The target is a UspA domain-containing protein, a member of the universal stress protein family. Its site combines strands and a loop, where acidic and hydrophobic side chains mix, with an arginine-rich patch running from another loop into a helix.

Target sequence: MPQPALDRMVPFAGHPVVVGVVPGGDPLVVRTAAAWAGAAGSRVVAAFADTSRHVVEEHPDGSVTHAPLDPDSADDSWEDVEARLRAEVEHGLRGTGVAWELRYLAGRPDRALTHLARAVDAALIVVGTRAPGSTAHLRELVEGSVAAHLAHHQHRPVLTVPLAVVDWKELRTPWER

The starting design is a 63-residue helical minibinder: SREEKERRRAFEINEIIVMRAERKWNATGDGEDRADIVEDMLDELEDIADFTARKIAEVRRAQ

Folding the sequences together gives this model.
Amino acid sequence: MPQPALDRMVPFAGHPVVVGVVPGGDPLVVRTAAAWAGAAGSRVVAAFADTSRHVVEEHPDGSVTHAPLDPDSADDSWEDVEARLRAEVEHGLRGTGVAWELRYLAGRPDRALTHLARAVDAALIVVGTRAPGSTAHLRELVEGSVAAHLAHHQHRPVLTVPLAVVDWKELRTPWER
Amino acid sequence: SREEKERRRAFEINEIIVMRAERKWNATGDGEDRADIVEDMLDELEDIADFTARKIAEVRRAQ
Repeated sequence: MPQPALDRMVPFAGHPVVVGVVPGGDPLVVRTAAAWAGAAGSRVVAAFADTSRHVVEEHPDGSVTHAPLDPDSADDSWEDVEARLRAEVEHGLRGTGVAWELRYLAGRPDRALTHLARAVDAALIVVGTRAPGSTAHLRELVEGSVAAHLAHHQHRPVLTVPLAVVDWKELRTPWER
Repeated sequence: SREEKERRRAFEINEIIVMRAERKWNATGDGEDRADIVEDMLDELEDIADFTARKIAEVRRAQ
């Protein structure tokens, strides 16, 4: 993708920070997003992309209408997941004083976050990352890291928050074990 | 059959994907926007195809 011209880059001041969240996620991710948003005088837009659902319609404000991928699903538990996410984001952002909202999206996270960031004119996209093998089920569902896919498919800066970092000074190479 | 049901659902979702991409295409005249729209559509269609293949394999194993 070509590098956008400098006058087309979104400034941080007054532009939201989009942060990718997951149920049970580490609050460090949203707190990192809030630190940047607070410094910039802006707000946080937290978003979860539900891979069990697909997008029916995208709206100009970045919200989506979504439906289950599975035709036999009577599952309306997405509302429970949203309520859990809202409680977790509220807890993680308690005391920060930063304005925030939550968006429940659908489909592949990199695509969903890209669409949201365009719709709200975000300055920054924040996502958590894990070392290979630490969250194999989530990694297999996404096919590579969300951060890497975002870097290849959109031009807004991506800030990655490491969630399972191994101290490199204490590592031995795996072939010497 | 369950296999036919999964294929029909995939077709319905694919129609939604294509119609949404067409609406986006018609809403812009910018060539870079249009290229992004097509790339996003193709990626999304590929994801549904992969999902459907996995579901059909599951159905076949259960029989």

Binder helix 1 lies along target residues H54 to E58 and P68 to D72, while helix 2 reaches target L69, R108 and R111. Each round modifies the baseline, the best design so far, and is judged against it. However plausible they look, the structures and binding effects here are computed predictions, not measurements.

The first round combines R9→L, D40→K and F51→Q, and predicted affinity decreases sharply. In the baseline, binder R9 hydrogen-bonds to the backbone of target P68 and rests on P71, while binder F51 covers target L69. Leucine cannot make that bond, glutamine is a polar substitute for the ring, and lysine brings positive charge near target R111. The variant cannot be placed reliably, and any of these could be responsible.

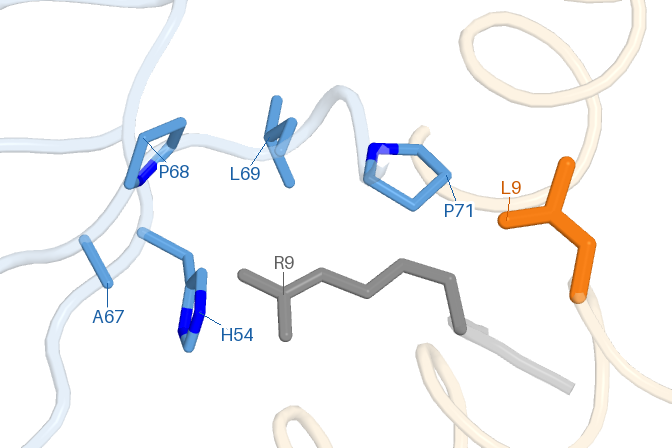
R9→L overlaid on the baseline pose near target P68, L69 and P71, with the old side chain gray, the new one orange and target residues blue. Throughout, dashed lines are the polar contacts of just the one model drawn; some don't hold up in repeat predictions, and the text doesn't count them.

Next come R9→W, E39→L and D40→Y, and predicted affinity again decreases greatly. Binder E39 and D40 only graze target H153 and R111, respectively, so the clearest interaction at stake is the backbone hydrogen bond from binder R9. With simultaneous replacements and no dependable pose, that remains a suspicion.

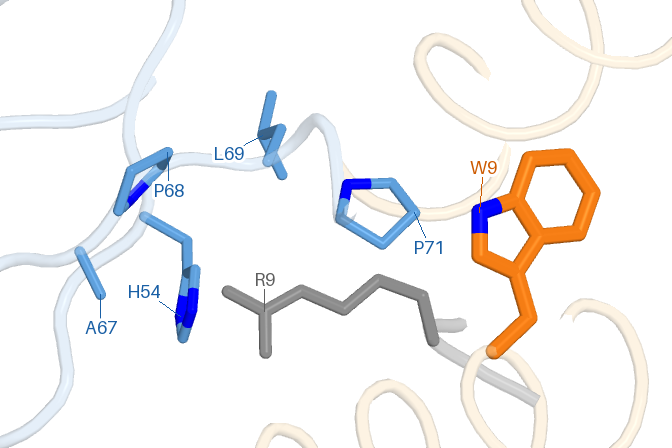
R9→W overlaid on the baseline pose beside target P68, L69 and P71.

With D47→F alone, predicted affinity increases. The aspartate on helix 2 forms salt bridges with target R108 and R111, whereas phenylalanine settles against target T51, L69, G107 and R108. Burying a ring there appears to be worth more than the charge pairs. Elsewhere, binder E32 and D40 gain salt bridges to target R8 and R111, respectively, binder E39 hydrogen-bonds to target H153, and binder E44 leaves target R111. F47 joins the baseline.

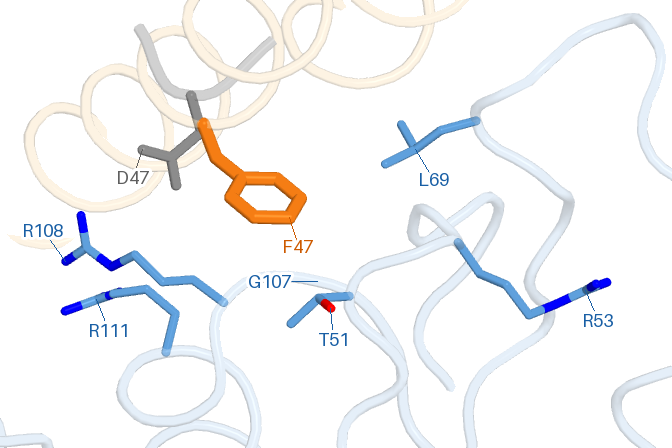
D47→F among target T51, L69, G107, R108 and R111.

D40→S follows, and predicted affinity increases substantially. Binder D40 pairs with target R111 and R118; serine gives up those salt bridges but still touches R111. Binder D36, a helical turn away, now pairs with target R111, while the recently gained contacts of binder E32 and E39 disappear. A small, neutral side chain may relieve crowding among the binder's acids and let the arginine find a better partner. S40 is carried forward.

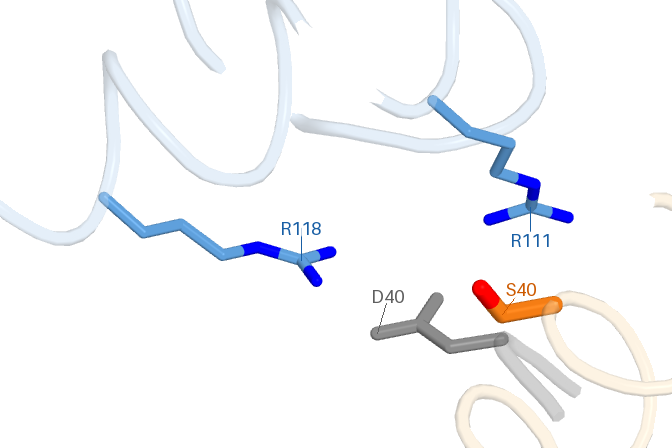
D40→S beside target R111 and R118.

Combining R9→K, D36→T and F47→W produces a large decrease in predicted affinity. No convincing pose emerges, but each replacement alters a baseline contact. Lysine keeps the charge of binder R9 without its hydrogen-bonding geometry, threonine cannot form salt bridges with target R111 and R118, and tryptophan may be too large for the space F47 occupies. Their effects cannot be separated.

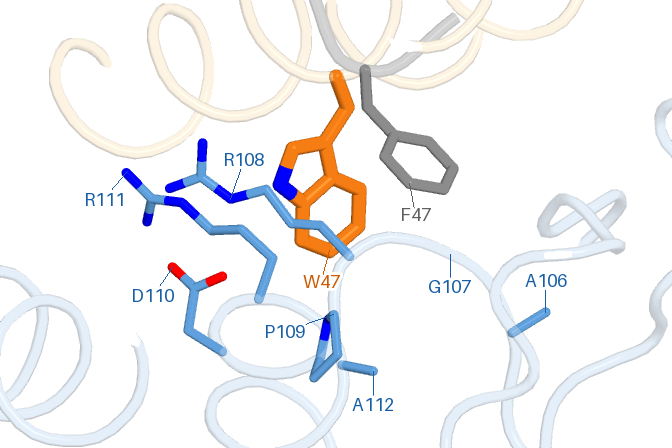
F47→W superimposed on the baseline pose near target G107, R108 and R111.

The single replacement I16→W decreases predicted affinity steeply. Both side chains lie against target V56, and the contact that disappears is elsewhere, between binder F51 and target D70. The bulky ring may disturb how the helices sit, though the contacts do not explain so large an effect. I16 stays.

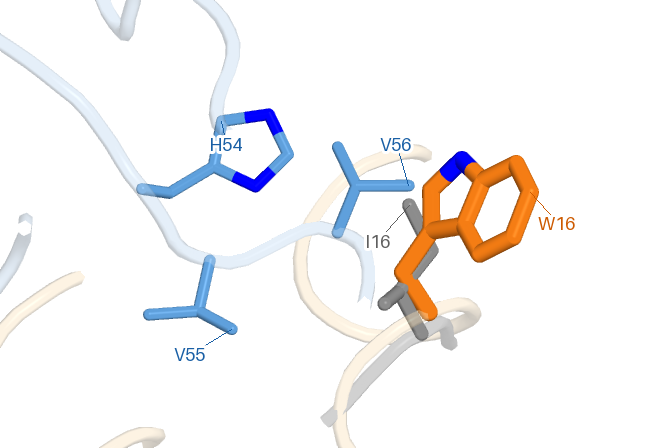
I16→W alongside target H54, V55 and V56.

When K24→R, E32→W and D43→M are made together, predicted affinity decreases markedly. Baseline K24 pairs with target E58, which arginine could in principle also do, and binder E32 has no lasting partner. Binder D43 forms salt bridges with target R108 and R111, despite lying near target D110. Removing its charge is a plausible cost, but it is not tested alone and the variant's placement is uncertain.

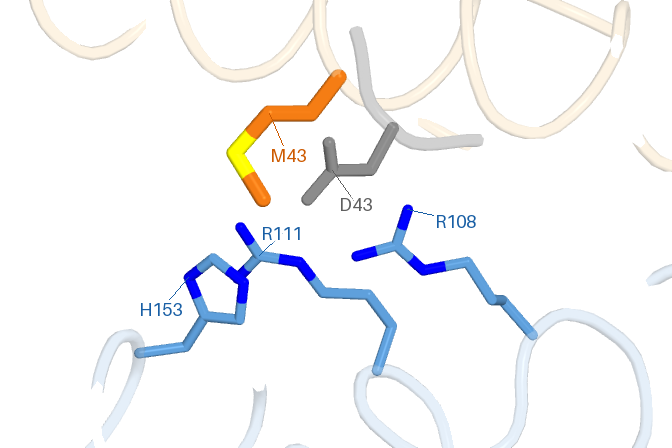
D43→M laid onto the baseline pose with target R108, R111 and H153.

The next round brings E39→D, S40→D and K55→Q, and predicted affinity decreases. Aspartate at binder position 40 recovers its salt bridge to target R118, while binder D36 loses its own to target R111, reversing the earlier exchange. That fits a preference for serine. However, glutamine also removes the pairing of binder K55 with target D70, and position 39 loses its faint contacts, so the cost may be shared.

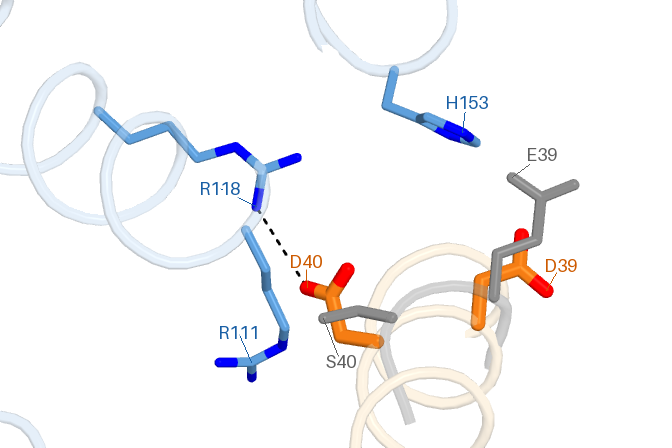
S40→D and E39→D near target R111, R118 and H153.

For I16→T, R20→P and S40→T, predicted affinity decreases strongly. In the baseline, I16 meets target V56, S40 meets target R111, and R20 both pairs with target E58 and hydrogen-bonds to the backbone of target V55. Proline can do neither job and tends to break helices, making it the natural suspect. Without a reliable pose or separate tests, the threonines cannot be excused.

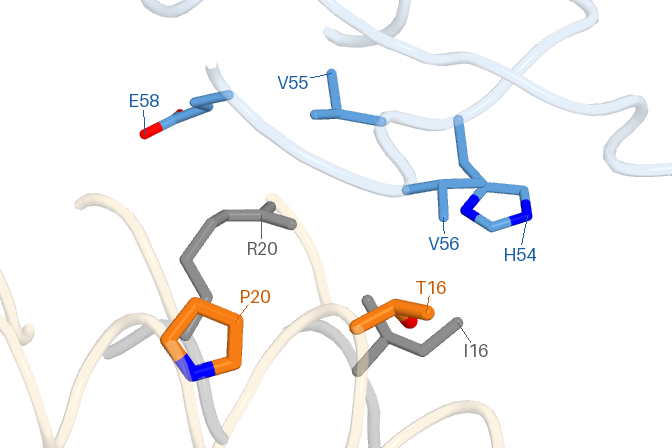
R20→P and I16→T overlaid on the baseline pose along target V55, V56 and E58.

For E6→Y, F11→A and I48→V, predicted affinity increases. Binder E6 holds a negative charge close to target D70; tyrosine removes it, keeps the contact with target P71 and hydrogen-bonds to target D72. Binder position 11 has no persistent contact either way, and position 48 only brushes the target. Binder R20 loses its backbone hydrogen bond, and binder E44 no longer sits near the like charge of target E58. Tyrosine offers the readiest explanation, but the gain belongs to the set, and all three enter the baseline.

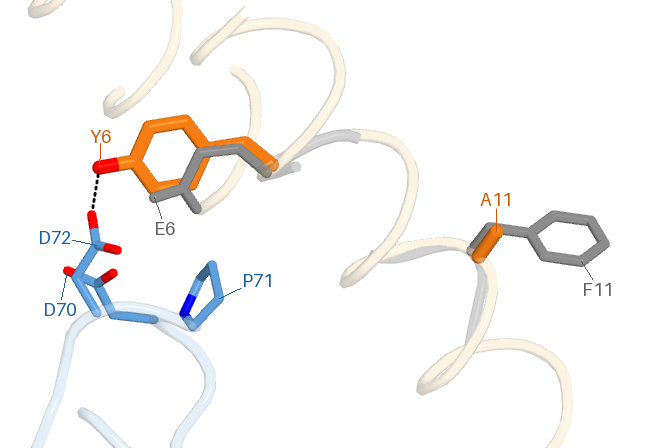
E6→Y and F11→A with target D70, P71 and D72.

On its own, R20→V causes a large decrease in predicted affinity. Even without its backbone hydrogen bond, the arginine lies across target V55 and forms a salt bridge with E58. Valine is short, uncharged and less comfortable in a helix. The variant has no trustworthy pose, suggesting that reach and charge here help to position helix 1.

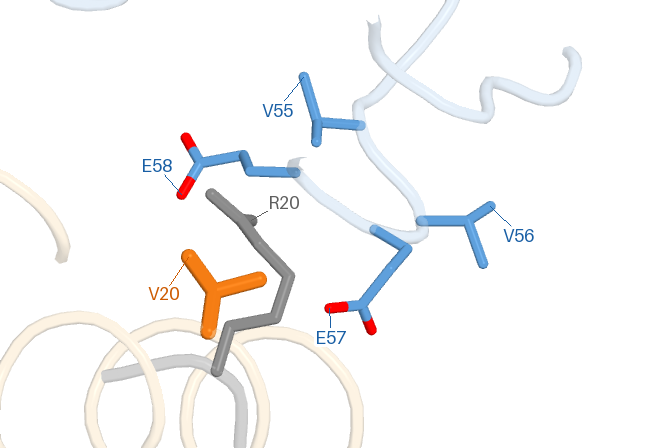
R20→V superimposed on the baseline pose beside target V55, V56, E57 and E58.

After R9→N, predicted affinity decreases sharply. Asparagine can donate hydrogen bonds, but is probably too short to reach the backbone of target P68 while covering P71 as arginine does. No well-defined complex is predicted. This isolates position 9 as sensitive, which may partly account for the earlier combinations that replace it.

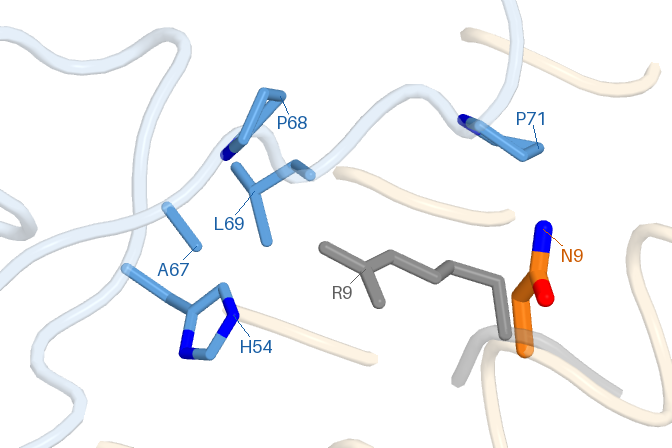
R9→N laid onto the baseline pose near target P68, L69 and P71.

Making the replacement S40→M decreases predicted affinity considerably. Serine sits against target R111, whereas methionine finds no stable contact and the binder shifts. The salt bridges from binder R23 to target E57 and from binder D36 to target R111 are lost, so both helices are affected. Taken with aspartate, this suggests that position 40 is best kept small as well as neutral.

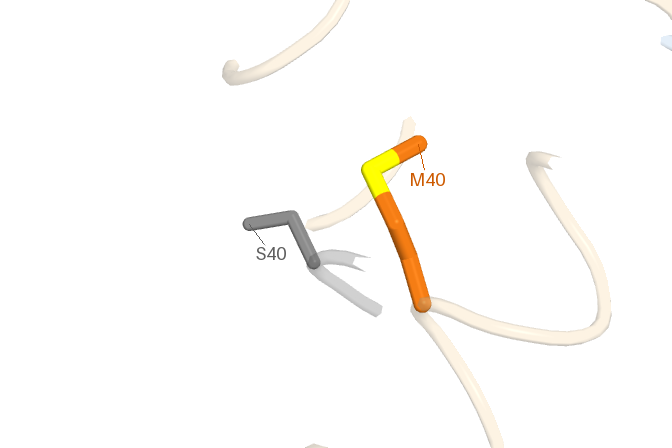
S40→M, with the baseline binder laid onto the variant's pose.

Y6→R, K24→H and D43→E arrive together, and the decrease in predicted affinity is large. In the baseline, Y6 engages target P71 and D72, K24 pairs with target E58, and D43 bridges target R108 and R111. The replacements remove a ring, swap lysine for a mostly neutral residue and lengthen an acid. The pose is too uncertain to say which matters.

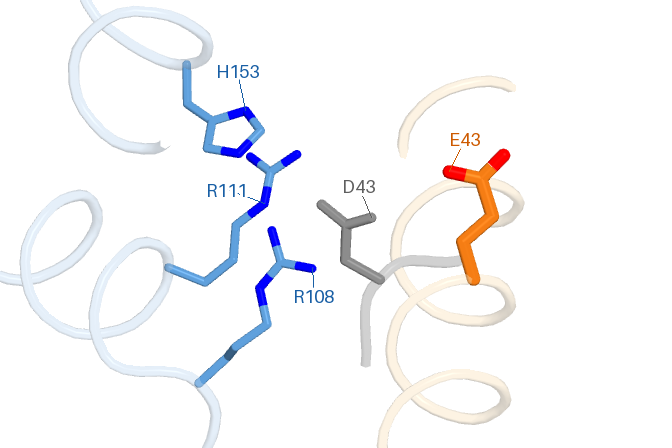
D43→E overlaid on the baseline pose with target R108, R111 and H153.

I13→V leaves predicted affinity about the same. Valine touches target H54 and L69 just as isoleucine does, and binder V48 now rests more fully on target L69, perhaps compensating for the missing methyl group. With no clear gain, the baseline keeps I13.

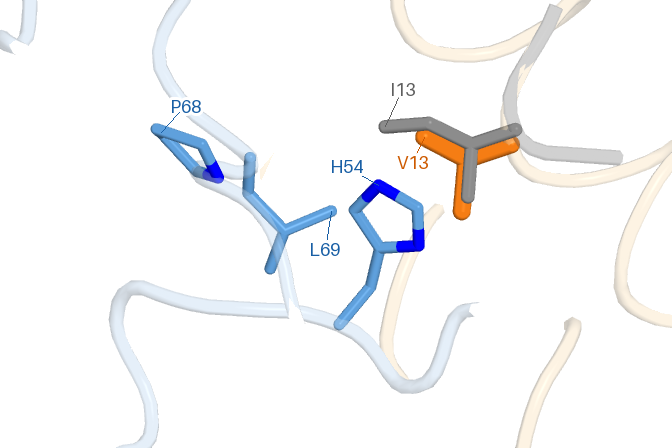
I13→V beside target H54, P68 and L69.

With D36→E, predicted affinity is essentially unchanged. Glutamate keeps the salt bridge to target R118 but loses the one to R111. That pairing therefore seems dispensable, and is unlikely by itself to explain the large benefit of binder S40. D36 is retained.

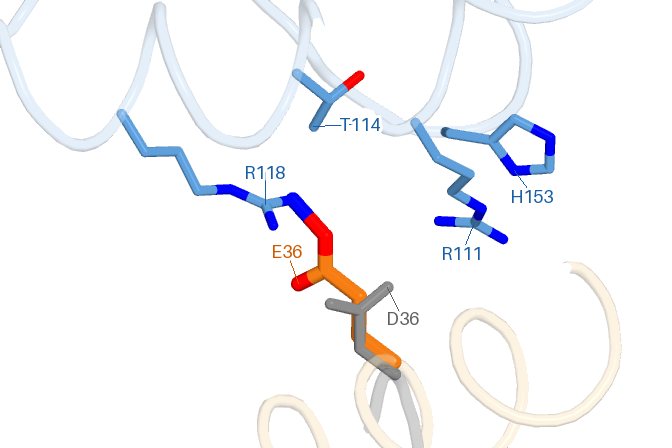
D36→E among target R111, T114, R118 and H153.

The best design overall carries E6→Y, F11→A, D40→S, D47→F and I48→V, and its predicted affinity is far above that of the start, with a confidently modelled interface.

Its sequence is: SREEKYRRRAAEINEIIVMRAERKWNATGDGEDRADIVESMLDELEFVADFTARKIAEVRRAQ

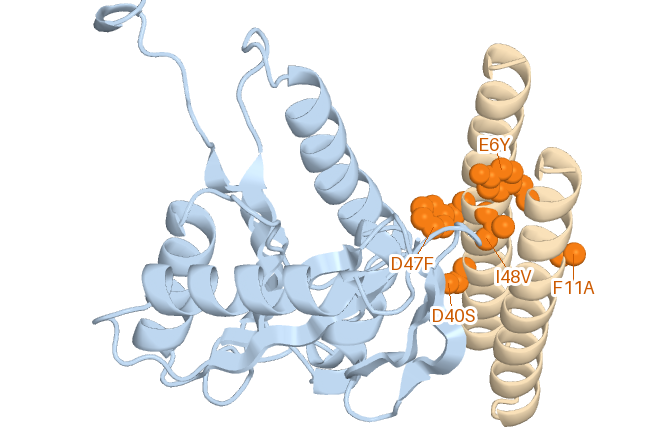
The whole final complex, with the target pale blue, the binder pale orange and side chains that differ from the start as orange spheres.

On helix 1, the predictions favor arginine at position 9, reaching the backbone of target P68, and at position 20, spanning target V55 and E58. Between them they favor modest aliphatic side chains: isoleucine or valine at 13 against target H54 and L69, and isoleucine at 16 against target V56. Binder K5, R23 and K24 complement target D72, E57 and E58, and tyrosine at 6 suits the loop around target P71, although none of these is tested alone.

On helix 2, they favor phenylalanine at 47, between target L69 and R108, and a small, neutral serine at 40 beside target R111. Either acid serves at 36, facing target R118. Aspartate at 43, phenylalanine at 51 and lysine at 55 complete the modelled interface, with support only from combined replacements. The changes to avoid are shortening the arginines at 9 and 20, adding bulk at 16 or 40, and placing an acid opposite every target arginine: at 40 and 47, predicted affinity is higher when salt bridges give way to a neutral side chain of suitable size.